A binder for this site on nuclear protein SET faces a mixed chemical problem. An exposed strand edge offers backbone hydrogen bonds, while the surface around it sets greasy and aromatic side chains among charged ones, which are costly to bury without a partner.

The target sequence is: MTSAPDWATARQHQDDDAIEVVRLDDSRGLGVRARRSFAAGAVIHRFAGIVSEEICQHSLQIDASRHISGTRYIGYLSHGCDPNSRLDMAGFTLVALRAIAPDDVLTVDYADTEDRLHRQFACRCGAASCRGWVHGRDEAPSDEGLAWLAEHDAR

The starting design, a 74-residue minibinder, is: DDNDIIIEITKETYKKYKDSYLVEATATFKGKTYKVIFYIDKNNNIEPIASDDKEFFEVFKKKVKSGKVKLILR

Predicted complex (target, then binder):
Amino acid sequence: MTSAPDWATARQHQDDDAIEVVRLDDSRGLGVRARRSFAAGAVIHRFAGIVSEEICQHSLQIDASRHISGTRYIGYLSHGCDPNSRLDMAGFTLVALRAIAPDDVLTVDYADTEDRLHRQFACRCGAASCRGWVHGRDEAPSDEGLAWLAEHDAR
Amino acid sequence: DDNDIIIEITKETYKKYKDSYLVEATATFKGKTYKVIFYIDKNNNIEPIASDDKEFFEVFKKKVKSGKVKLILR
């Protein structure tokens, strides 16, 4: 008999009000806000959804071929070039990179997980390290992105 | 009518993640199979993470809450 964890009697309890989707403003749309503090390195949220091979709005890449969609919160995370949080797709968790205070807007760097984005966009994160145009880590800027970068060479 | 979800777990279907186990396995429900991902946390609770079928995932979450998921160790 192989010794295994005592999983046969496992039961689920799930309740999570540590984060919320909010409207940031008219120009940024929706984002995710912490409802309490988190220490650096803490797990903020464990997310759940539907796995497929399709990229869509609000999907998140979990590995080379699969994406997760239908997440309650994580699909609305804002991009930041100097983010305060990180997605760990090995465990389906959102993890604080630094201390998070209540009401902080949670940000991740989309290029940390996404080989290609559903839609590329001009970045408004304001970080000193801002890349200006946000695209996935394995794609070139779109034609729109190339035009934008030509017009905004300082970013 | 109240069929359980049956999930077979082997050493190849789970891995340790922090203080929990992450399981990727095939679930059987009413004669059909579905891919599922879930945690078993340090308190021995199942936490659903994902499925390849949207309607089944809702069933999975409900069956977990009602104690109708049977894990079979191999």

Every structure and binding effect here is computed rather than measured. Each candidate is made from the best design so far, called the parent, and compared with it.

## Candidate 1: I9W and E24Y

Q: What is your call on the strand mutations I9W and E24Y: keep, cut, or indifferent?

A: Cut; predicted binding worsens. Binder I9 rests against target W7, and binder E24 forms a salt bridge with target R66. The new tryptophan finds no steady partner, and the uncharged tyrosine only grazes target I62, R66 and F92. The binder also shifts, losing other packing against target W7, V43 and D88. Either mutation could be responsible.

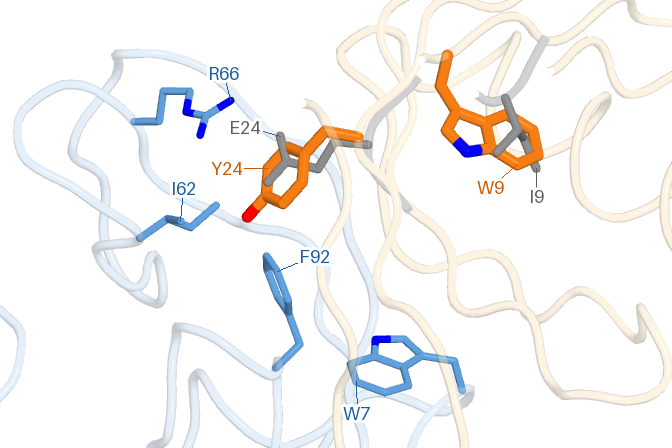
I9W and E24Y near target W7, I62, R66 and F92, with old side chains gray, new ones orange and target residues blue. Throughout, dashed lines are the polar contacts of just the one model drawn; the text counts only contacts that most of the models share.

## Candidate 2: Y21F, I40P and K54W

Q: Does the candidate with Y21F, I40P and K54W retain less predicted affinity than the parent?

A: Yes, it is predicted to retain far less. Binder strand residues Y21 and I40 touch target P5 and W7 respectively, while helix residue K54 lies against target I50. The candidate cannot be placed reliably. Proline lacks a backbone NH and often disrupts strands, making I40P a suspect, though it is not tested alone.

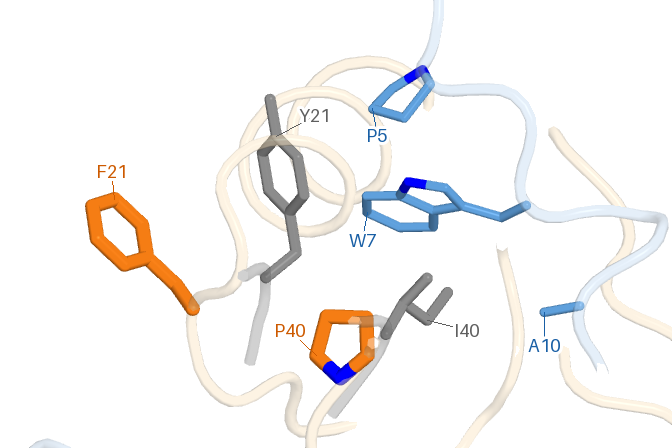
Y21F and I40P with target P5, W7 and A10.

## Candidate 3: I49M

Q: How would you describe the impact of I49M on binding?

A: Negative, by prediction. Binder I49 pairs its strand backbone with target G49 and sets its side chain against target F92. With methionine, the binding arrangement is uncertain. Branched isoleucine may support both strand and packing better than a flexible chain does.

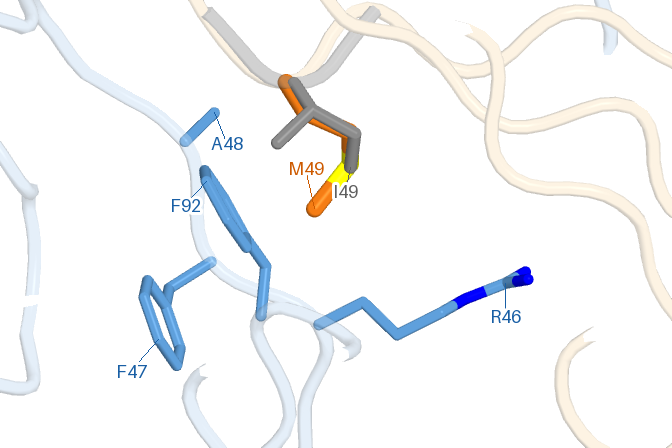
I49M with target R46, F47, A48 and F92.

## Candidate 4: Y17W, E47D and F57L

Q: What happens to binding when the binder carries Y17W, E47D and F57L?

A: It is predicted to deteriorate sharply. On the parent's strands, Y17 hydrogen-bonds to target D88 and T93, and E47 forms a salt bridge with target R46. Binder helix residue F57 covers target A48, G49 and I50. Losing a hydroxyl, shortening an acid and removing a ring could each hurt, but no dependable complex emerges to distinguish them.

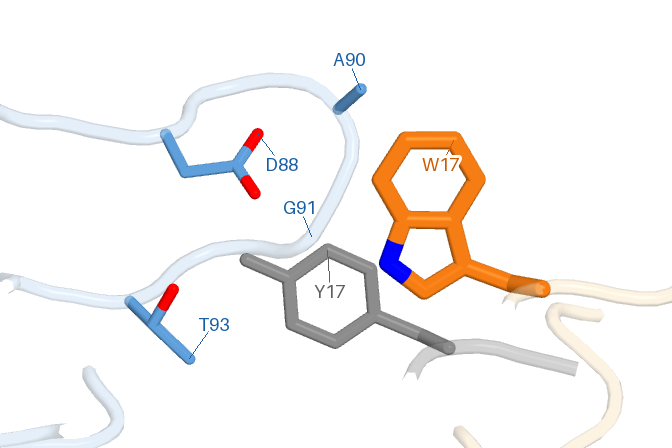
Y17W with target D88, A90, G91 and T93.

## Candidate 5: Y17E and I37L

Q: True or false: Y17E with I37L changes binding very little.

A: False; modelled binding deteriorates greatly. Glutamate would put a negative charge near target D88, while leucine reshapes a binder strand residue that touches target F92. Repulsion and poorer packing are both plausible, although the candidate's placement is unresolved.

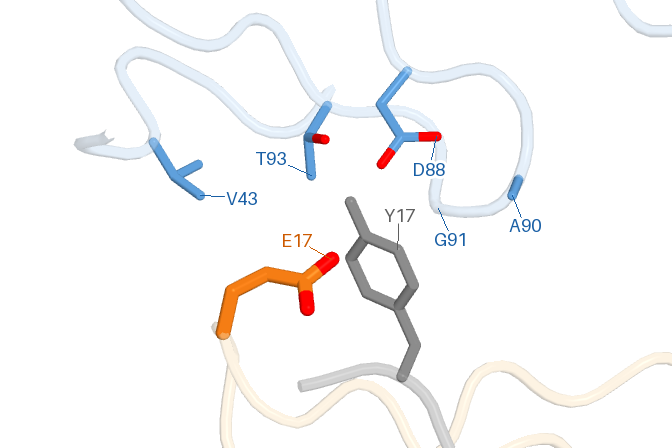
Y17E with target V43, D88 and T93.

## Candidate 6: K65N

Q: Keep, cut, or indifferent: where does K65N fall?

A: Keep; predicted binding improves, and this becomes the parent. In the binder's helix, K65 skims target Q12, and asparagine skims both R11 and Q12. Elsewhere, binder Y14 and V23 lose their packing against target W7, as does Y21 against target P5. These contacts do not explain the gain.

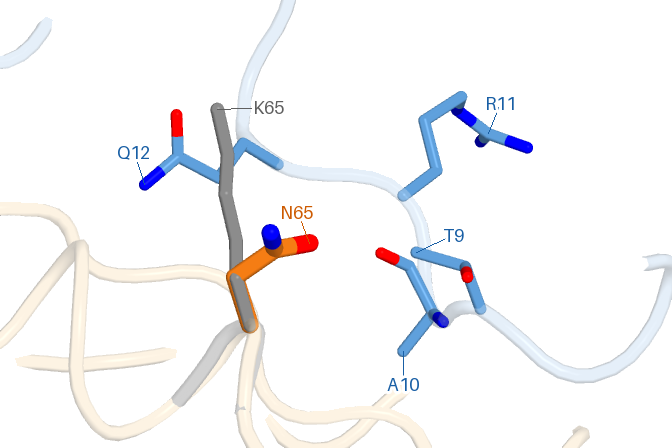
K65N with target T9, A10, R11 and Q12.

## Candidate 7: S51L

Q: Is S51L expected to hold the target less tightly than the parent does?

A: Yes, its predicted affinity is lower. Serine and leucine at this binder strand position both make backbone hydrogen bonds to target G49 and V51. The larger, greasier side chain adds no packing, and the unchanged contacts leave the loss unexplained.

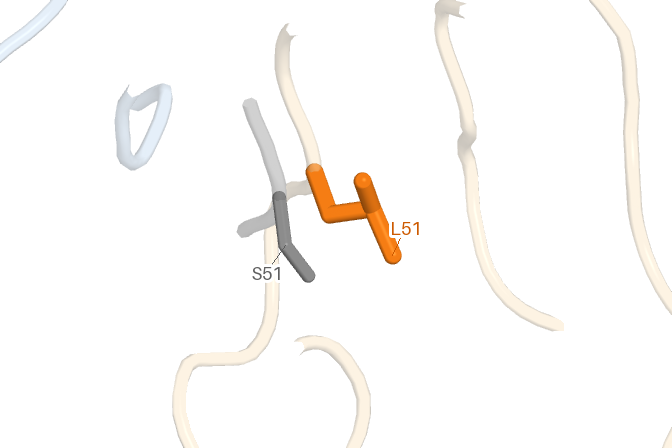
S51L, with no target residue near enough to draw.

## Candidate 8: N65M

Q: How would you rate the effect of N65M on binding?

A: Negligible, by prediction, so N65 stays. Methionine settles against target R11, which asparagine only brushes. An added contact need not improve a design.

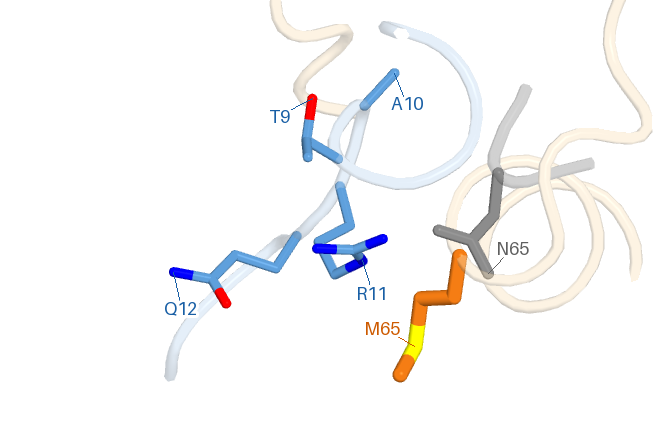
N65M with target T9, A10, R11 and Q12.

## Candidate 9: K18F and A50R

Q: What becomes of binding with K18F and A50R?

A: Computed binding falls steeply. Binder loop residue K18 leans on target V43, and binder A50 sits in the pairing strand, just reaching target G49 and V51. The candidate has no trustworthy placement. A long, charged arginine might crowd the paired strands, but its effect cannot be separated from the phenylalanine's.

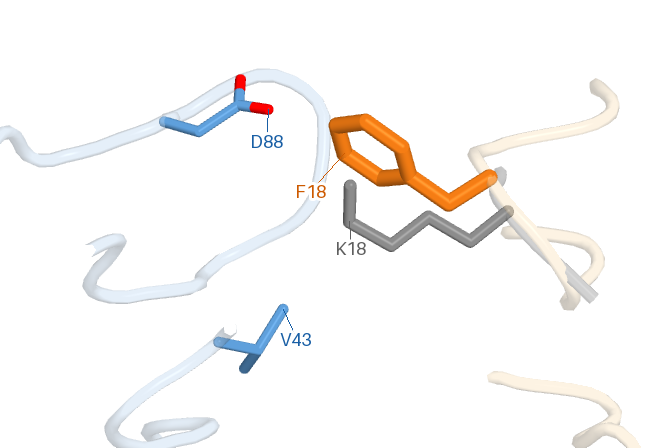
K18F with target V43 and D88.

## Candidate 10: Y39W

Q: True or false: Y39W leaves binding close to the parent's.

A: False; predicted binding is far worse. From a binder strand, Y39 lies against target R46 and hydrogen-bonds to the backbone of target G91. Tryptophan yields no convincing complex. It is bulkier and lacks the hydroxyl, which suggests that this spot needs tyrosine's shape, its hydrogen bond, or both.

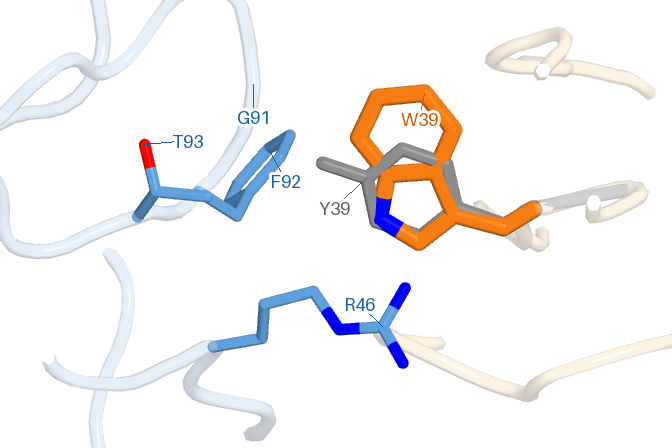
Y39W with target R46, G91, F92 and T93.

## Candidate 11: Y17A

Q: Give me a call on Y17A: keep, cut, or indifferent?

A: Keep; modelled binding improves, making this the parent. Alanine gives up all of tyrosine's contacts, including hydrogen bonds to target D88 and T93. The binder shifts: its D4 meets target W7, its N44 and N45 gain hydrogen bonds to target T9, and its K18 leaves target V43. The new arrangement may outweigh the losses.

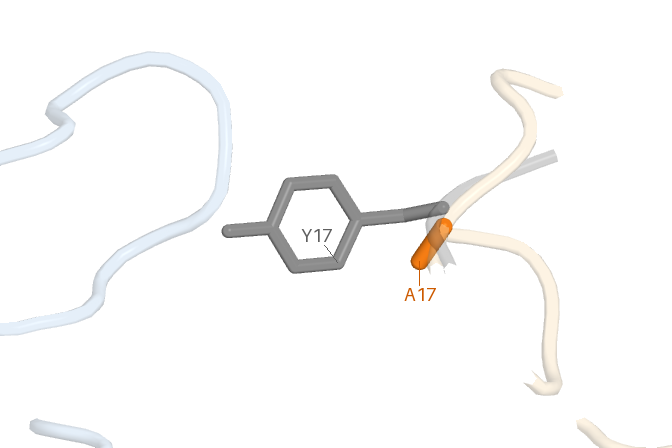
Y17A, with no target residue near enough to draw.

## Candidate 12: K15I, N44I and K68V

Q: Do K15I, N44I and K68V leave less predicted affinity than the parent has?

A: Yes, much less is predicted. Binder strand residue N44 bonds backbone to backbone with target T9, while K15 in a strand and K68 in a loop only graze target A90 and W7 respectively. Making these polar positions hydrophobic may disturb the binder's surface or local shape, but without a reliable complex the cause stays open.

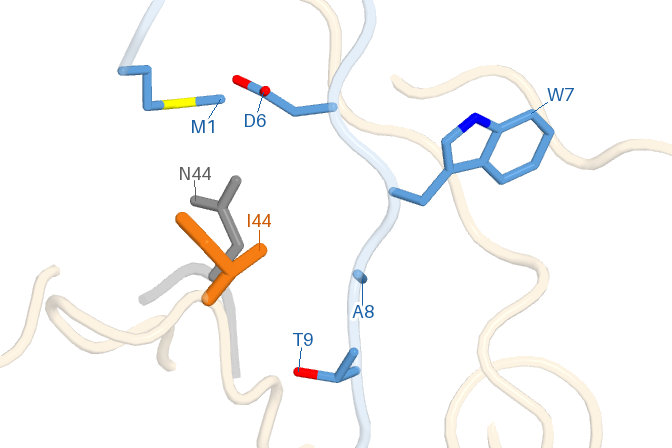
N44I with target D6, W7, A8 and T9.

## Candidate 13: D52W

Q: How would you describe the impact of D52W?

A: Positive for predicted binding, so it is carried forward. Binder loop residue D52 hardly reaches target I50 and V51, whereas tryptophan packs against V51. Binder E47 also gains packing against target R46. A broad ring plausibly suits the nonpolar valine better than a short acid does.

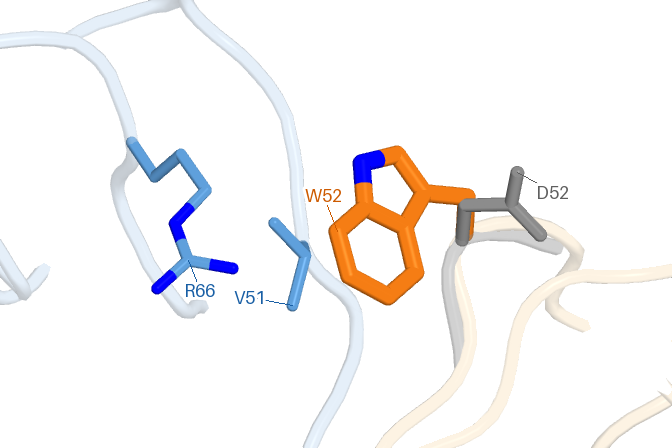
D52W with target V51 and R66.

## Candidate 14: Y14Q and A17Y

Q: What happens to binding with the strand mutations Y14Q and A17Y?

A: It is expected to improve, and both join the parent. The restored Y17 hydrogen-bonds to target D88 and T93 and also covers A90 and G91, where alanine makes no lasting contact. Binder K18 regains target V43, while binder E47 loses its packing against target R46. Position 14 has no steady partner before or after. Since removing Y17 also helps in candidate 11, its value may depend on its surroundings, now including Q14 and W52.

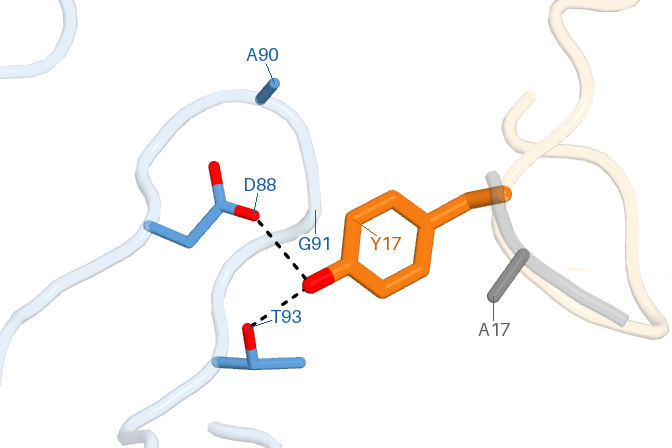
A17Y with target D88, A90, G91 and T93.

## Candidate 15: N65K

Q: True or false: N65K changes binding very little.

A: True, as computed, and the parent keeps N65. Asparagine now has no steady target contact, and lysine merely brushes target A10. The earlier benefit of K65N apparently depends on the rest of the design.

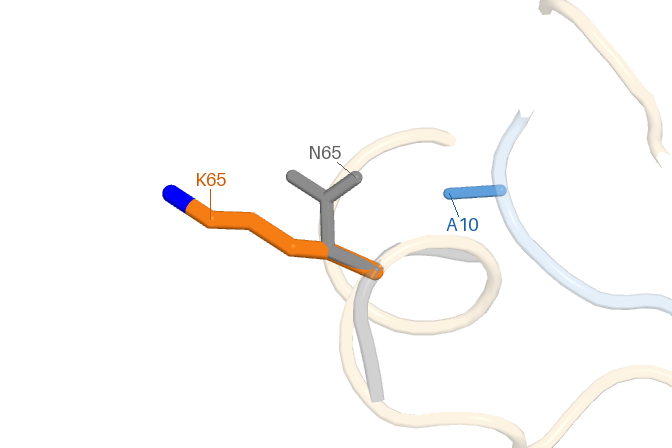
N65K with target A10.

## Candidate 16: K18Y, L22V and E24D

Q: Keep, cut, or indifferent: how do you call K18Y, L22V and E24D?

A: Keep; predicted binding improves. In the binder's loop, Y18 retains target V43 and adds W7, a natural partner for an aromatic ring. In the following strand, V22 only grazes target F92, which leucine packs against, while D24 preserves the salt bridge to target R66. The binder shifts, bringing its W52 onto target R66 and its F57 off target G49. No single mutation can take the credit.

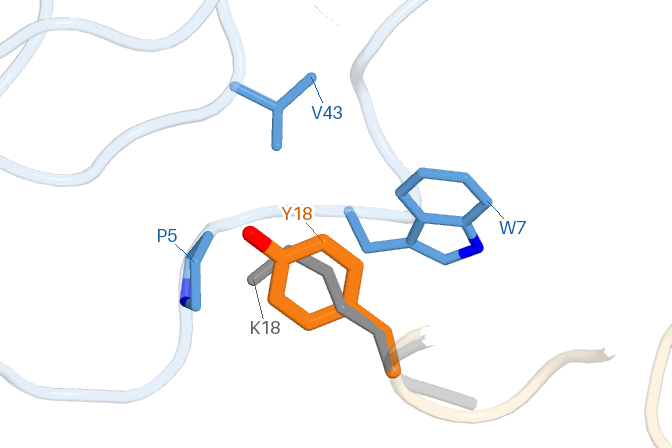
K18Y with target P5, W7 and V43.

## What this target favors

Candidate 16 is the best overall and is predicted to bind far better than the start. It carries Y14Q, K18Y, L22V, E24D, D52W and K65N, with Y17 restored, and its interface is modelled with confidence.

Its sequence is: DDNDIIIEITKETQKKYYDSYVVDATATFKGKTYKVIFYIDKNNNIEPIASWDKEFFEVFKKKVNSGKVKLILR

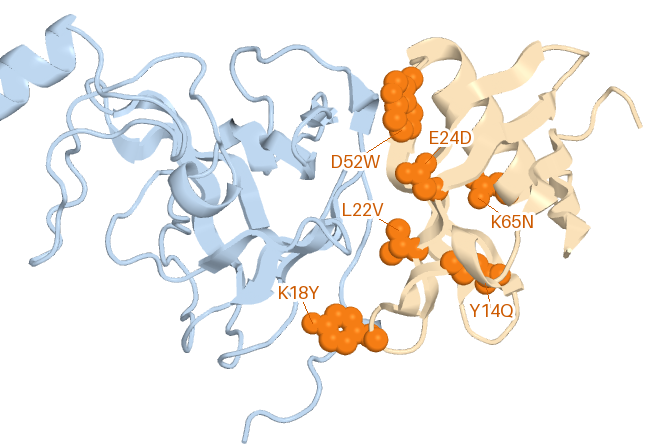
The final complex, with the target pale blue, the binder pale orange and side chains that differ from the start as orange spheres.

The predictions favor a binder strand whose backbone at I49 and S51 pairs with target G49 and V51. Nonpolar packing surrounds it: binder I37 and I49 on target F92, binder F57 on target A48 and I50, and binder W52 on target V51 and R66. Acids at binder positions 24 and 47 meet target R66 and R46.

They also favor tyrosine at binder position 39, bonding to the backbone of target G91. In the final setting, binder Y17 bonds to target D88 and T93, and binder Y17, Y18 and Y39 all gather against target W7.

The predictions argue against methionine at binder position 49, leucine at 51 and especially tryptophan at 39. Proline at 40, an acid at 17, arginine at 50 and greasy replacements at 15, 44 and 68 also merit caution, though each is tested only alongside other mutations.